Swaps in an antibody Fv against a lipocalin-like protein

The Fv covered an acidic stretch of strands, a short helical turn and a loop toward the N-terminus of its target, a lipocalin-like domain-containing protein from Bacteroidota. Every structure and binding outcome here was computed, and nothing was measured.

Target: MKKSFFSLPLLLAALSFTACKKDPTFEERIVGEWRSVNVKLNDNDVTSYFSLDLELQSDKDFKATLNTVNLVTGKSETTNPRGEWEADNASQEFDLTYSDTGETETYEVLEFTGEEMIVETLQGNDIIEITFERVDE

Starting Fv: VH: EVQLVQSGAEVKKPGESLKISCKGSGYNFDYKVMGWVRQMPGKGLEWMGFIKRRSLRTNYAPSFQGQVTISADKSISTAYLQWSSLKASDTAMYYCARKEKFKKGRKTESWGQGTLVTVSS VL: DIQMTQSPSSLSASVGDRVTITCRASQSISNYLAWYQQKPGKAPKLLIYAASSLQSGVPSRFSGSGSGTDFTLTISSLQPEDFATYYCQQSYEAPLTFGQGTKVEIK

Predicted structure:
Amino acid sequence: MKKSFFSLPLLLAALSFTACKKDPTFEERIVGEWRSVNVKLNDNDVTSYFSLDLELQSDKDFKATLNTVNLVTGKSETTNPRGEWEADNASQEFDLTYSDTGETETYEVLEFTGEEMIVETLQGNDIIEITFERVDE
Amino acid sequence: EVQLVQSGAEVKKPGESLKISCKGSGYNFDYKVMGWVRQMPGKGLEWMGFIKRRSLRTNYAPSFQGQVTISADKSISTAYLQWSSLKASDTAMYYCARKEKFKKGRKTESWGQGTLVTVSS
Amino acid sequence: DIQMTQSPSSLSASVGDRVTITCRASQSISNYLAWYQQKPGKAPKLLIYAASSLQSGVPSRFSGSGSGTDFTLTISSLQPEDFATYYCQQSYEAPLTFGQGTKVEIK
Repeated sequence: MKKSFFSLPLLLAALSFTACKKDPTFEERIVGEWRSVNVKLNDNDVTSYFSLDLELQSDKDFKATLNTVNLVTGKSETTNPRGEWEADNASQEFDLTYSDTGETETYEVLEFTGEEMIVETLQGNDIIEITFERVDE
Repeated sequence: EVQLVQSGAEVKKPGESLKISCKGSGYNFDYKVMGWVRQMPGKGLEWMGFIKRRSLRTNYAPSFQGQVTISADKSISTAYLQWSSLKASDTAMYYCARKEKFKKGRKTESWGQGTLVTVSS
Repeated sequence: DIQMTQSPSSLSASVGDRVTITCRASQSISNYLAWYQQKPGKAPKLLIYAASSLQSGVPSRFSGSGSGTDFTLTISSLQPEDFATYYCQQSYEAPLTFGQGTKVEIK
């Protein structure tokens, strides 16, 4: 069963690899799992109080895990927002539309290396900057 | 329906400065970028660049980089296109266009009516 | 920059004809392709986005197809109000670029 596949699958894989050498779009490149490693609120480091794991799925769904710490009570809270996402390749922005509220948040990508993504979003008058690292596997 | 209203037609001489405007009608926060498109007489459409609503960061097509300035005033929902020194080759119709935040089943963009700029020596 | 080439540059057609306009990208742009209609003295009007998605309020006689480098706008039965110039536009990457346009004239 496996003896005859070695040369043919290798040849087909080589041809497929050559055809897949085109540069992926911004939208294609941001698909995956992302873990926050730094969070700034109006340029102040608040990483100790906020962490965000974000999964952007290829089917345009997203799932997230948000952990927050209340500064007064010290109480930790975990929420798991989800919904749909969309990207704009030219402006390098992506939108998250939350399933529960129908509200849309826009994230501007400031820097993107493929393994690290620095994003900015506004909440009211506040500027939130998040440094994400891609989660392997 | 949200409409983009542009400033009126302009007749200018080479070397003069000019700033034209594009204002969104009504109260409107559901957009991402405001862009500008040039159409020279009898020619096709050319994308010039855009300004992001939130950060006011700009992106220019290479042929327009350094030739025009795109700006905005968030307090009055107005975007601008500006020349410091007009050339006869700047004679064209200029459109603004606004790209909306994604929402399924919704209109994805709005266009202004155009501003005719005539530069003659 | 990604160059967009439309064909034909112009065509003459009668009311009721099926009209096909093609657009070719200089590199793969996946489905990041829009079609616009423009009448003299008016702003462009979005017809199709994402290669095949019909914009709200656009008649169903307009359709788009294609992916990668080759795209087609089809008008299944041309109406008097469809005599206009049509443009494709890629949104795969900045700078956004338009095709040179296709003028559809009455025969």

Numbering is sequential along each chain. Binder residues carry VH or VL, and all others belong to the target. Each mutant was built from and compared with the best design so far, called the reference.

VH R54Q replaced a CDR-H2 arginine that lay against Thr106, Thr121 and Leu122 and hydrogen-bonded to the Glu120 backbone. The predicted verdict was beneficial, and the mutant became the reference. Glutamine kept the backbone bond and the Leu122 contact. It gained nothing obvious, though a shorter, neutral side chain may have fitted more easily.

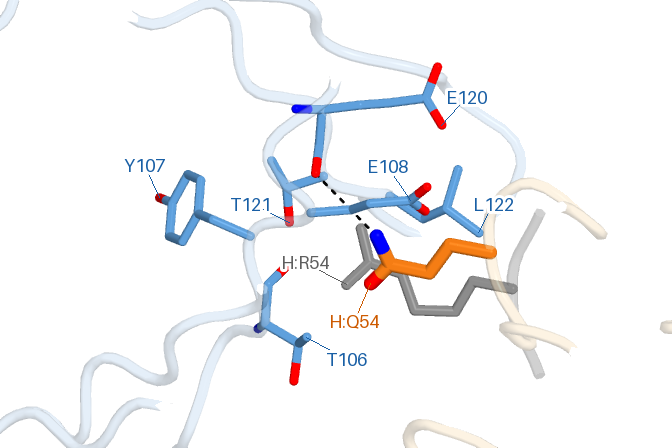
VH R54Q near Thr106, Glu120 and Leu122, with the old side chain gray, the new one orange and target residues blue. These views use one predicted model apiece and draw its polar contacts as dashes; a bond that most other predictions lack is treated as absent in the text.

VH K103Y changed a CDR-H3 lysine that only grazed Gly102. The consequence was weaker predicted binding. Tyrosine merely brushed Gly102 and Thr104, while neighboring VH Lys104 lost its salt bridge to Glu84, which may account for the drop.

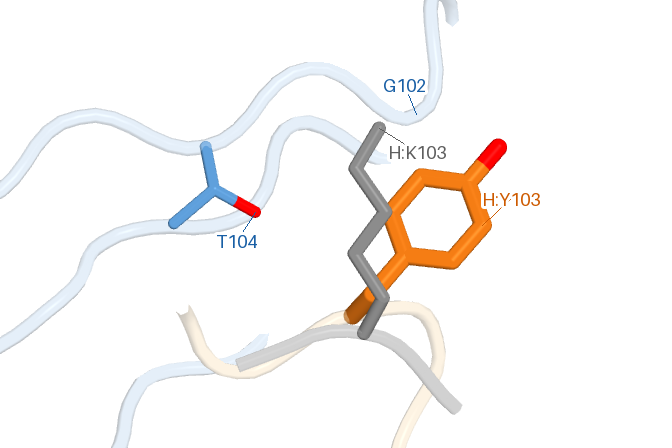
VH K103Y beside Gly102 and Thr104.

VH V33I enlarged a CDR-H1 valine lightly touching Ser91 and Glu93. Its computed affinity came out about even with the reference, which stayed. Isoleucine made the same faint contacts, so extra hydrocarbon apparently offered these polar neighbors little.

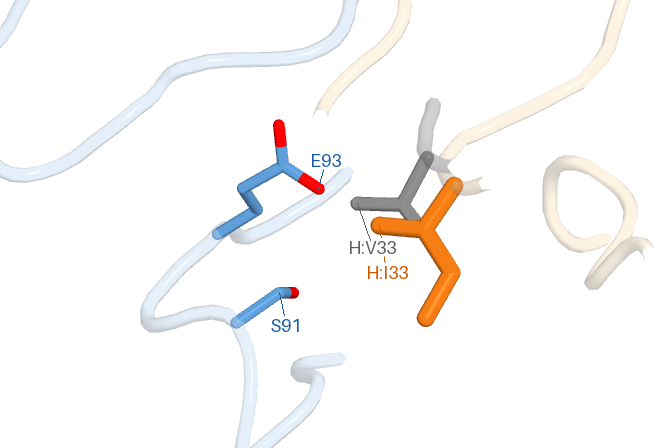
VH V33I beside Ser91 and Glu93.

VH K32R swapped a CDR-H1 lysine that rested against Thr106 and formed a salt bridge with Asp95. Predicted affinity improved, and this swap was carried forward. Arginine bridged both Asp88 and Asp95, probably because its broad guanidinium group can span neighboring carboxylates. Elsewhere, VH Lys52 met Glu93, VH Gln54 bonded to the Thr106 backbone, and VH Arg57 gained a salt bridge to Glu120.

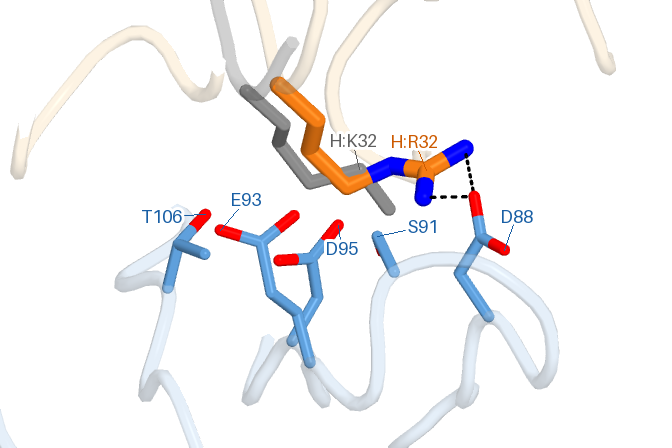
VH K32R among Asp88, Glu93, Asp95 and Thr106.

VH Q54R restored arginine where glutamine now bonded to the Thr106 backbone and leaned on Thr106 and Leu122. The mutant was predicted to be far less able to bind. No reliable bound arrangement emerged, so contacts could not explain why arginine cost so much in this background.

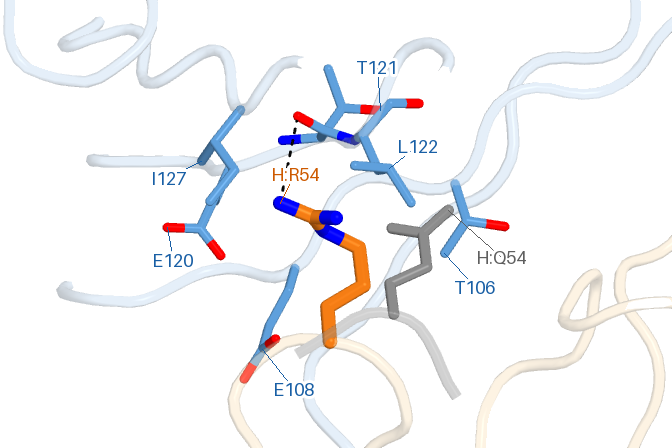
VH Q54R near Thr106, Glu108, Glu120 and Leu122.

VH S55I replaced a CDR-H2 serine hydrogen-bonded to Glu108. The thing to know is that it greatly weakened the modelled interaction. The Fv could not be placed with confidence, but isoleucine has no hydroxyl and would plausibly crowd the carboxylate.

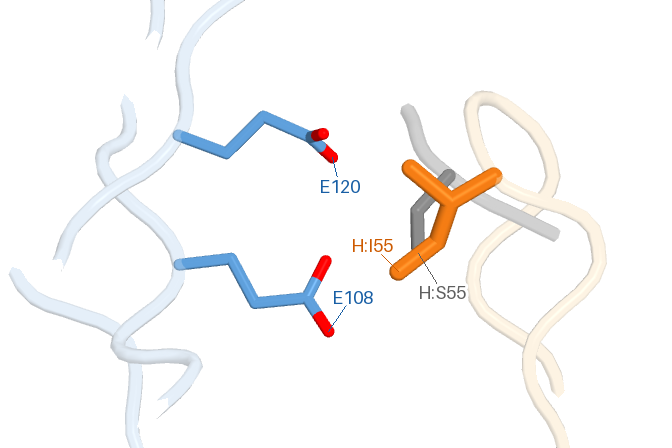
VH S55I laid onto the reference pose, beside Glu108 and Glu120.

VL L96K changed a CDR-L3 leucine nestled against Ala90. The computed verdict was strongly detrimental. There was no trustworthy complex to inspect. A charge may be poorly tolerated against this small nonpolar spot, even on an acidic target.

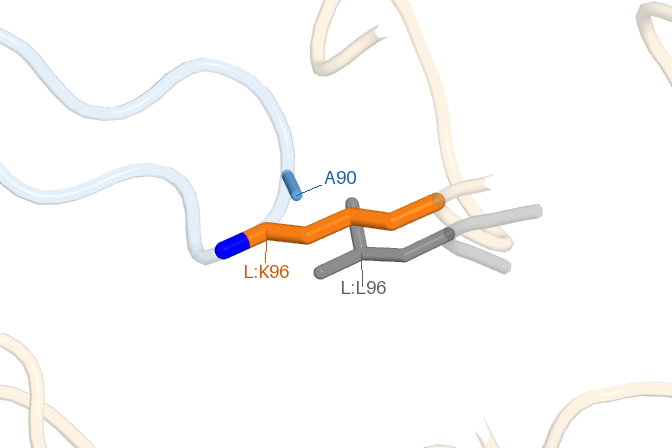
VL L96K beside Ala90.

VL Y92F removed the hydroxyl from a CDR-L3 tyrosine that bonded to the Asp23 backbone and lay against Thr25. Weaker predicted binding followed. Phenylalanine kept Thr25 but lost the bond. Although VH Lys101 picked up Thr106, VL Ala94 and VL Leu96 left Ala90, and VH Lys52 left Glu93, so the cost may have come from a wider shift.

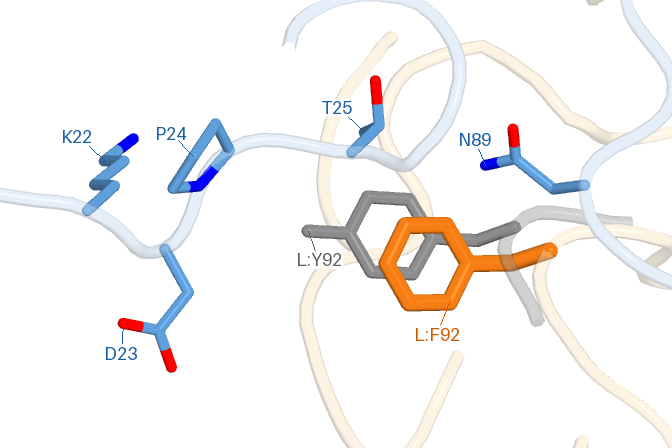
VL Y92F near Asp23, Thr25 and Asn89.

VH K101Y swapped a CDR-H3 lysine resting on Thr104. Its predicted affinity came out far behind the reference. Tyrosine settled against Glu86 and Asp95, while VH Phe102 lost its packing and backbone bond with Asp95, and VH Arg57 lost its Glu120 bridge. A neutral ring among these acids seemed to displace useful contacts.

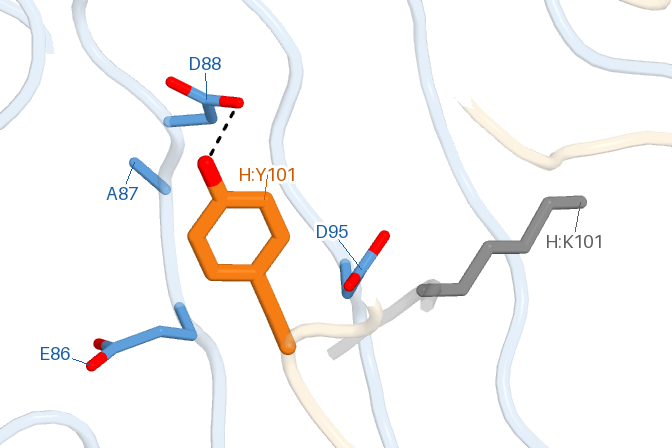
VH K101Y near Glu86, Asp88 and Asp95, with the old binder laid onto the new pose.

VH V33R replaced the valine that skimmed Ser91 and Glu93. Computed affinity rose, making this mutant the reference. Arginine took over the Asp88 salt bridge from VH Arg32. VH Lys101 traded Thr104 for a hydrogen bond to Thr106, and VH Lys52 lost Glu93. Since isoleucine had changed little here, the gain likely came from a positive charge long enough to reach Asp88.

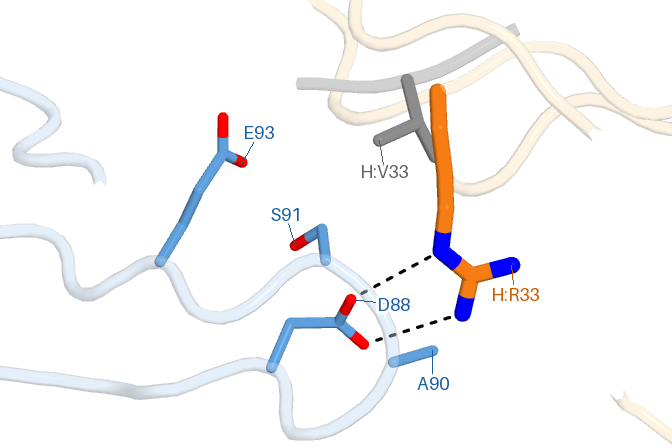
VH V33R among Asp88, Ser91 and Glu93.

VL Y92P swapped the tyrosine that, in this reference, lay against Thr25 without the Asp23 bond. The mutant was predicted to be about as able to bind, and was not kept. Proline only brushed Thr25 and Asn89, while VL Ser28 gained contact with Lys22. Unlike the phenylalanine swap, this one had no hydrogen bond to lose, which may explain the difference.

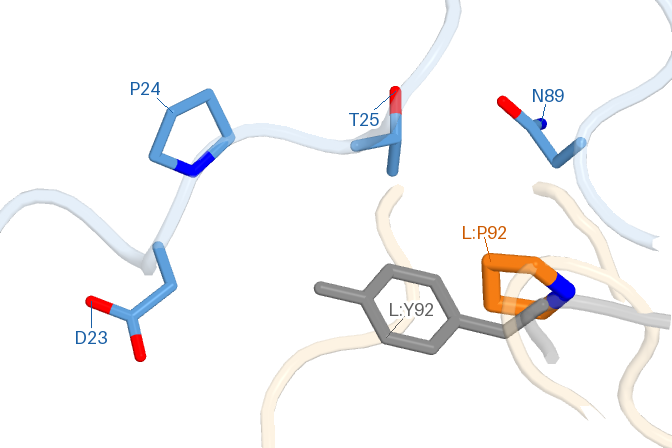
VL Y92P near Asp23, Thr25 and Asn89.

VH S55I was tried on the updated reference, where serine still bonded to Glu108. It sharply weakened the predicted interaction. Again no dependable complex appeared, consistent with a need for a small polar side chain here.

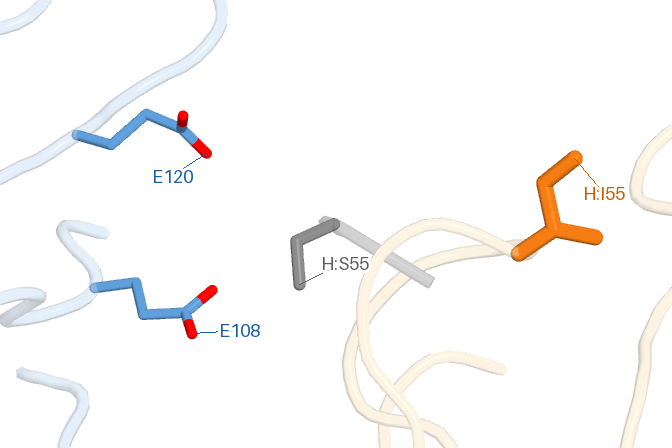
VH S55I overlaid on the reference pose, next to Glu108 and Glu120.

VH R57I changed a CDR-H2 arginine that lay along Glu108 and bridged both it and Glu120. The modelled verdict was severely detrimental. Isoleucine scarcely reached Glu108, and VL Tyr32 lost Thr25. VH Arg32 regained its Asp88 bridge and VH Gln54 its Glu120 backbone bond, but these apparently could not replace the lost charge pairing.

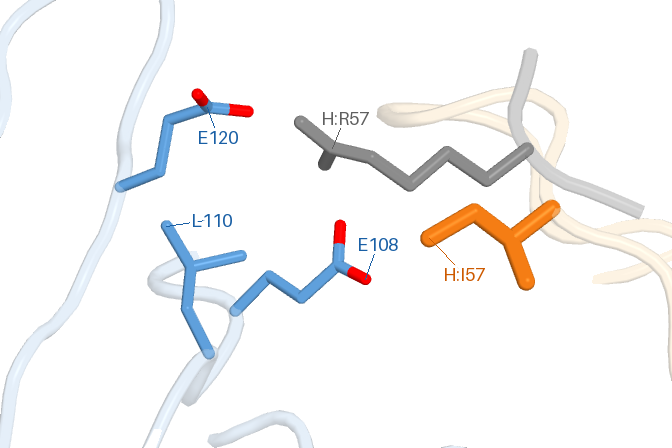
VH R57I near Glu108, Leu110 and Glu120.

VH Q54R was also tried in this background, replacing the glutamine that held the Thr106 backbone and touched Leu122. The consequence was much weaker predicted binding. Arginine lay against Thr106 and Leu122 and even bridged Glu108 and Glu120, but lacked the backbone bond. VH Arg57 already served those acids in the reference, so more charge may have added little.

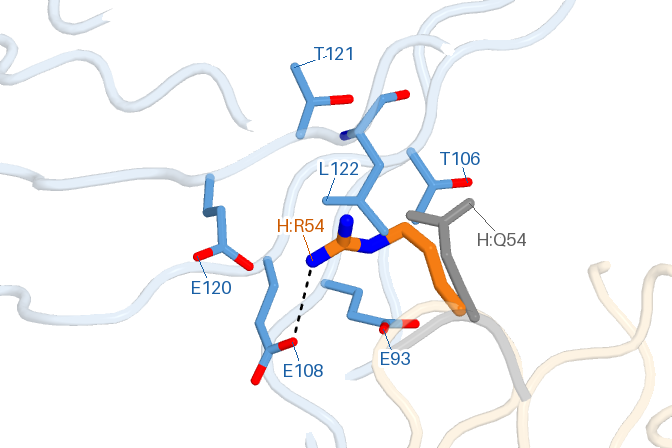
VH Q54R near Thr106, Glu108, Glu120 and Leu122, with the old binder laid onto the new pose.

VH Q54L put a nonpolar side chain in place of that same backbone-bonding glutamine. Its computed affinity came out far behind. Leucine sat against Thr121 and Leu122, without the Thr106 bond. VH Arg57 lost Glu108, and VH Arg32 traded its Glu93 bridge for Asp88. New contacts from VH Lys52 to Glu93 and from the VH Ser55 backbone to Glu108 apparently did not compensate.

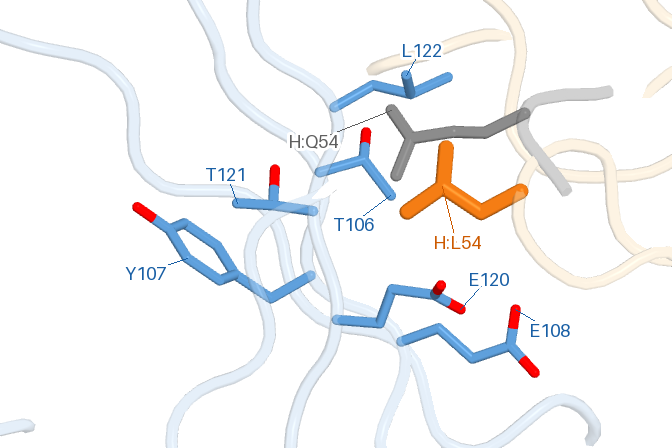
VH Q54L near Thr106, Thr121 and Leu122.

VH Q54K swapped the glutamine lying on Thr106 and Leu122 for lysine. Predicted affinity worsened greatly. Lysine hardly met Leu122 and made no backbone bond, although VH Lys101 gained contact with Asp95. A flexible amine seemed a poor substitute for the amide.

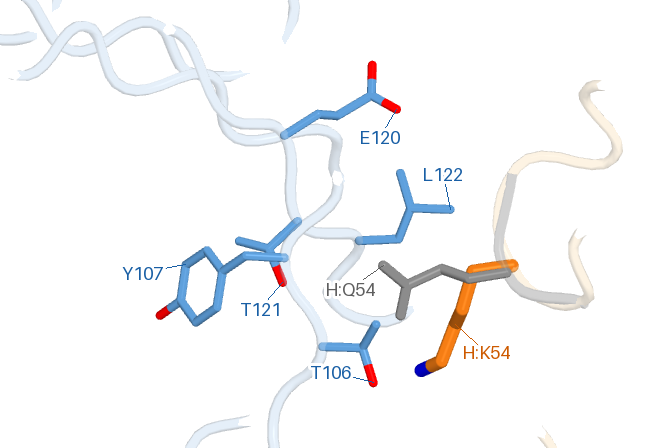
VH Q54K near Thr106, Glu120 and Leu122.

VH Q54Y exchanged the glutamine, with its Thr106 bond and Leu122 contact, for an aromatic ring. The mutant was predicted to be much less able to bind. Tyrosine leaned on Thr106 but kept neither interaction. VH Phe50 lost Ser91, VL Tyr32 traded its Glu27 bond for one to the Phe26 backbone, and VH Lys101 bridged Asp95. Such distant changes suggested that the ring had shifted the whole Fv.

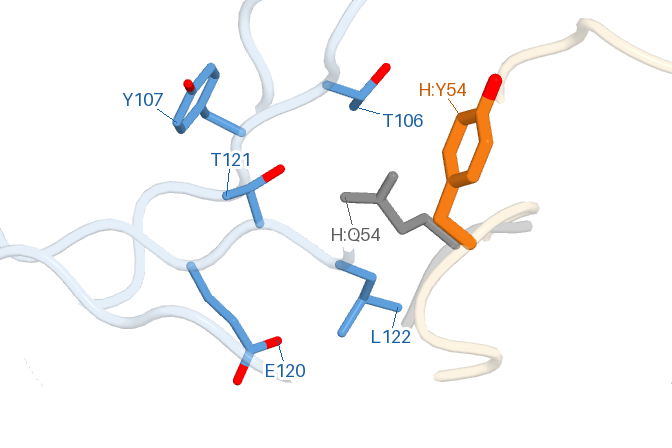
VH Q54Y near Thr106, Glu120 and Leu122.

The best design overall carried VH R54Q, K32R and V33R. Its predicted binding was far better than that of the start, with moderate confidence in the modelled interface.

Final Fv: VH: EVQLVQSGAEVKKPGESLKISCKGSGYNFDYRRMGWVRQMPGKGLEWMGFIKRQSLRTNYAPSFQGQVTISADKSISTAYLQWSSLKASDTAMYYCARKEKFKKGRKTESWGQGTLVTVSS VL: DIQMTQSPSSLSASVGDRVTITCRASQSISNYLAWYQQKPGKAPKLLIYAASSLQSGVPSRFSGSGSGTDFTLTISSLQPEDFATYYCQQSYEAPLTFGQGTKVEIK

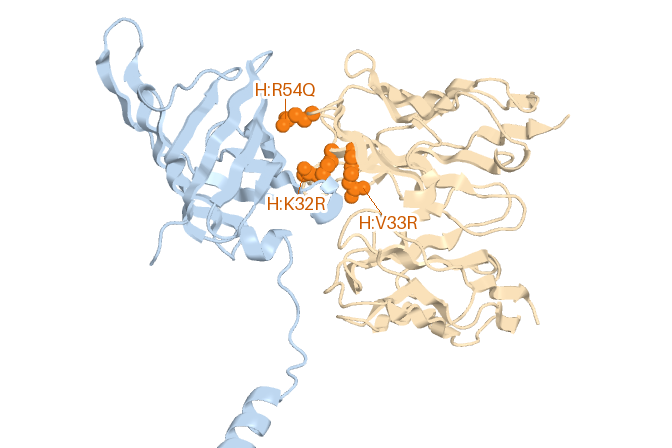
The final complex, with the target pale blue, the binder pale orange and the changed side chains as orange spheres.

The predictions favored positive charges placed to meet particular acids. Arginines at VH 32 and 33 covered Asp88, Glu93 and Asp95, while VH Lys52 and VH Arg57 paired with Glu108, the arginine also reaching Glu120. Between those two, the models preferred glutamine at VH 54, bonding to target backbone beside Leu122, and a small hydroxyl at VH 55 for Glu108. VH Phe50 against Ala90 and Ser91, VH Phe102 against Glu86, and VL Tyr32 at Thr25, Glu27 and Asn89 added aromatic contacts, though none was swapped. VL 92 tolerated proline in a background where its tyrosine made no hydrogen bond.

The predictions argued against replacing VH Ser55 or VH Arg57 with isoleucine, or VH Lys101 or VH Lys103 with tyrosine. They also disfavored adding charge indiscriminately: lysine at VL 96 fared badly beside Ala90, and at VH 54 the neutral amide beat every basic, aliphatic and aromatic alternative tried.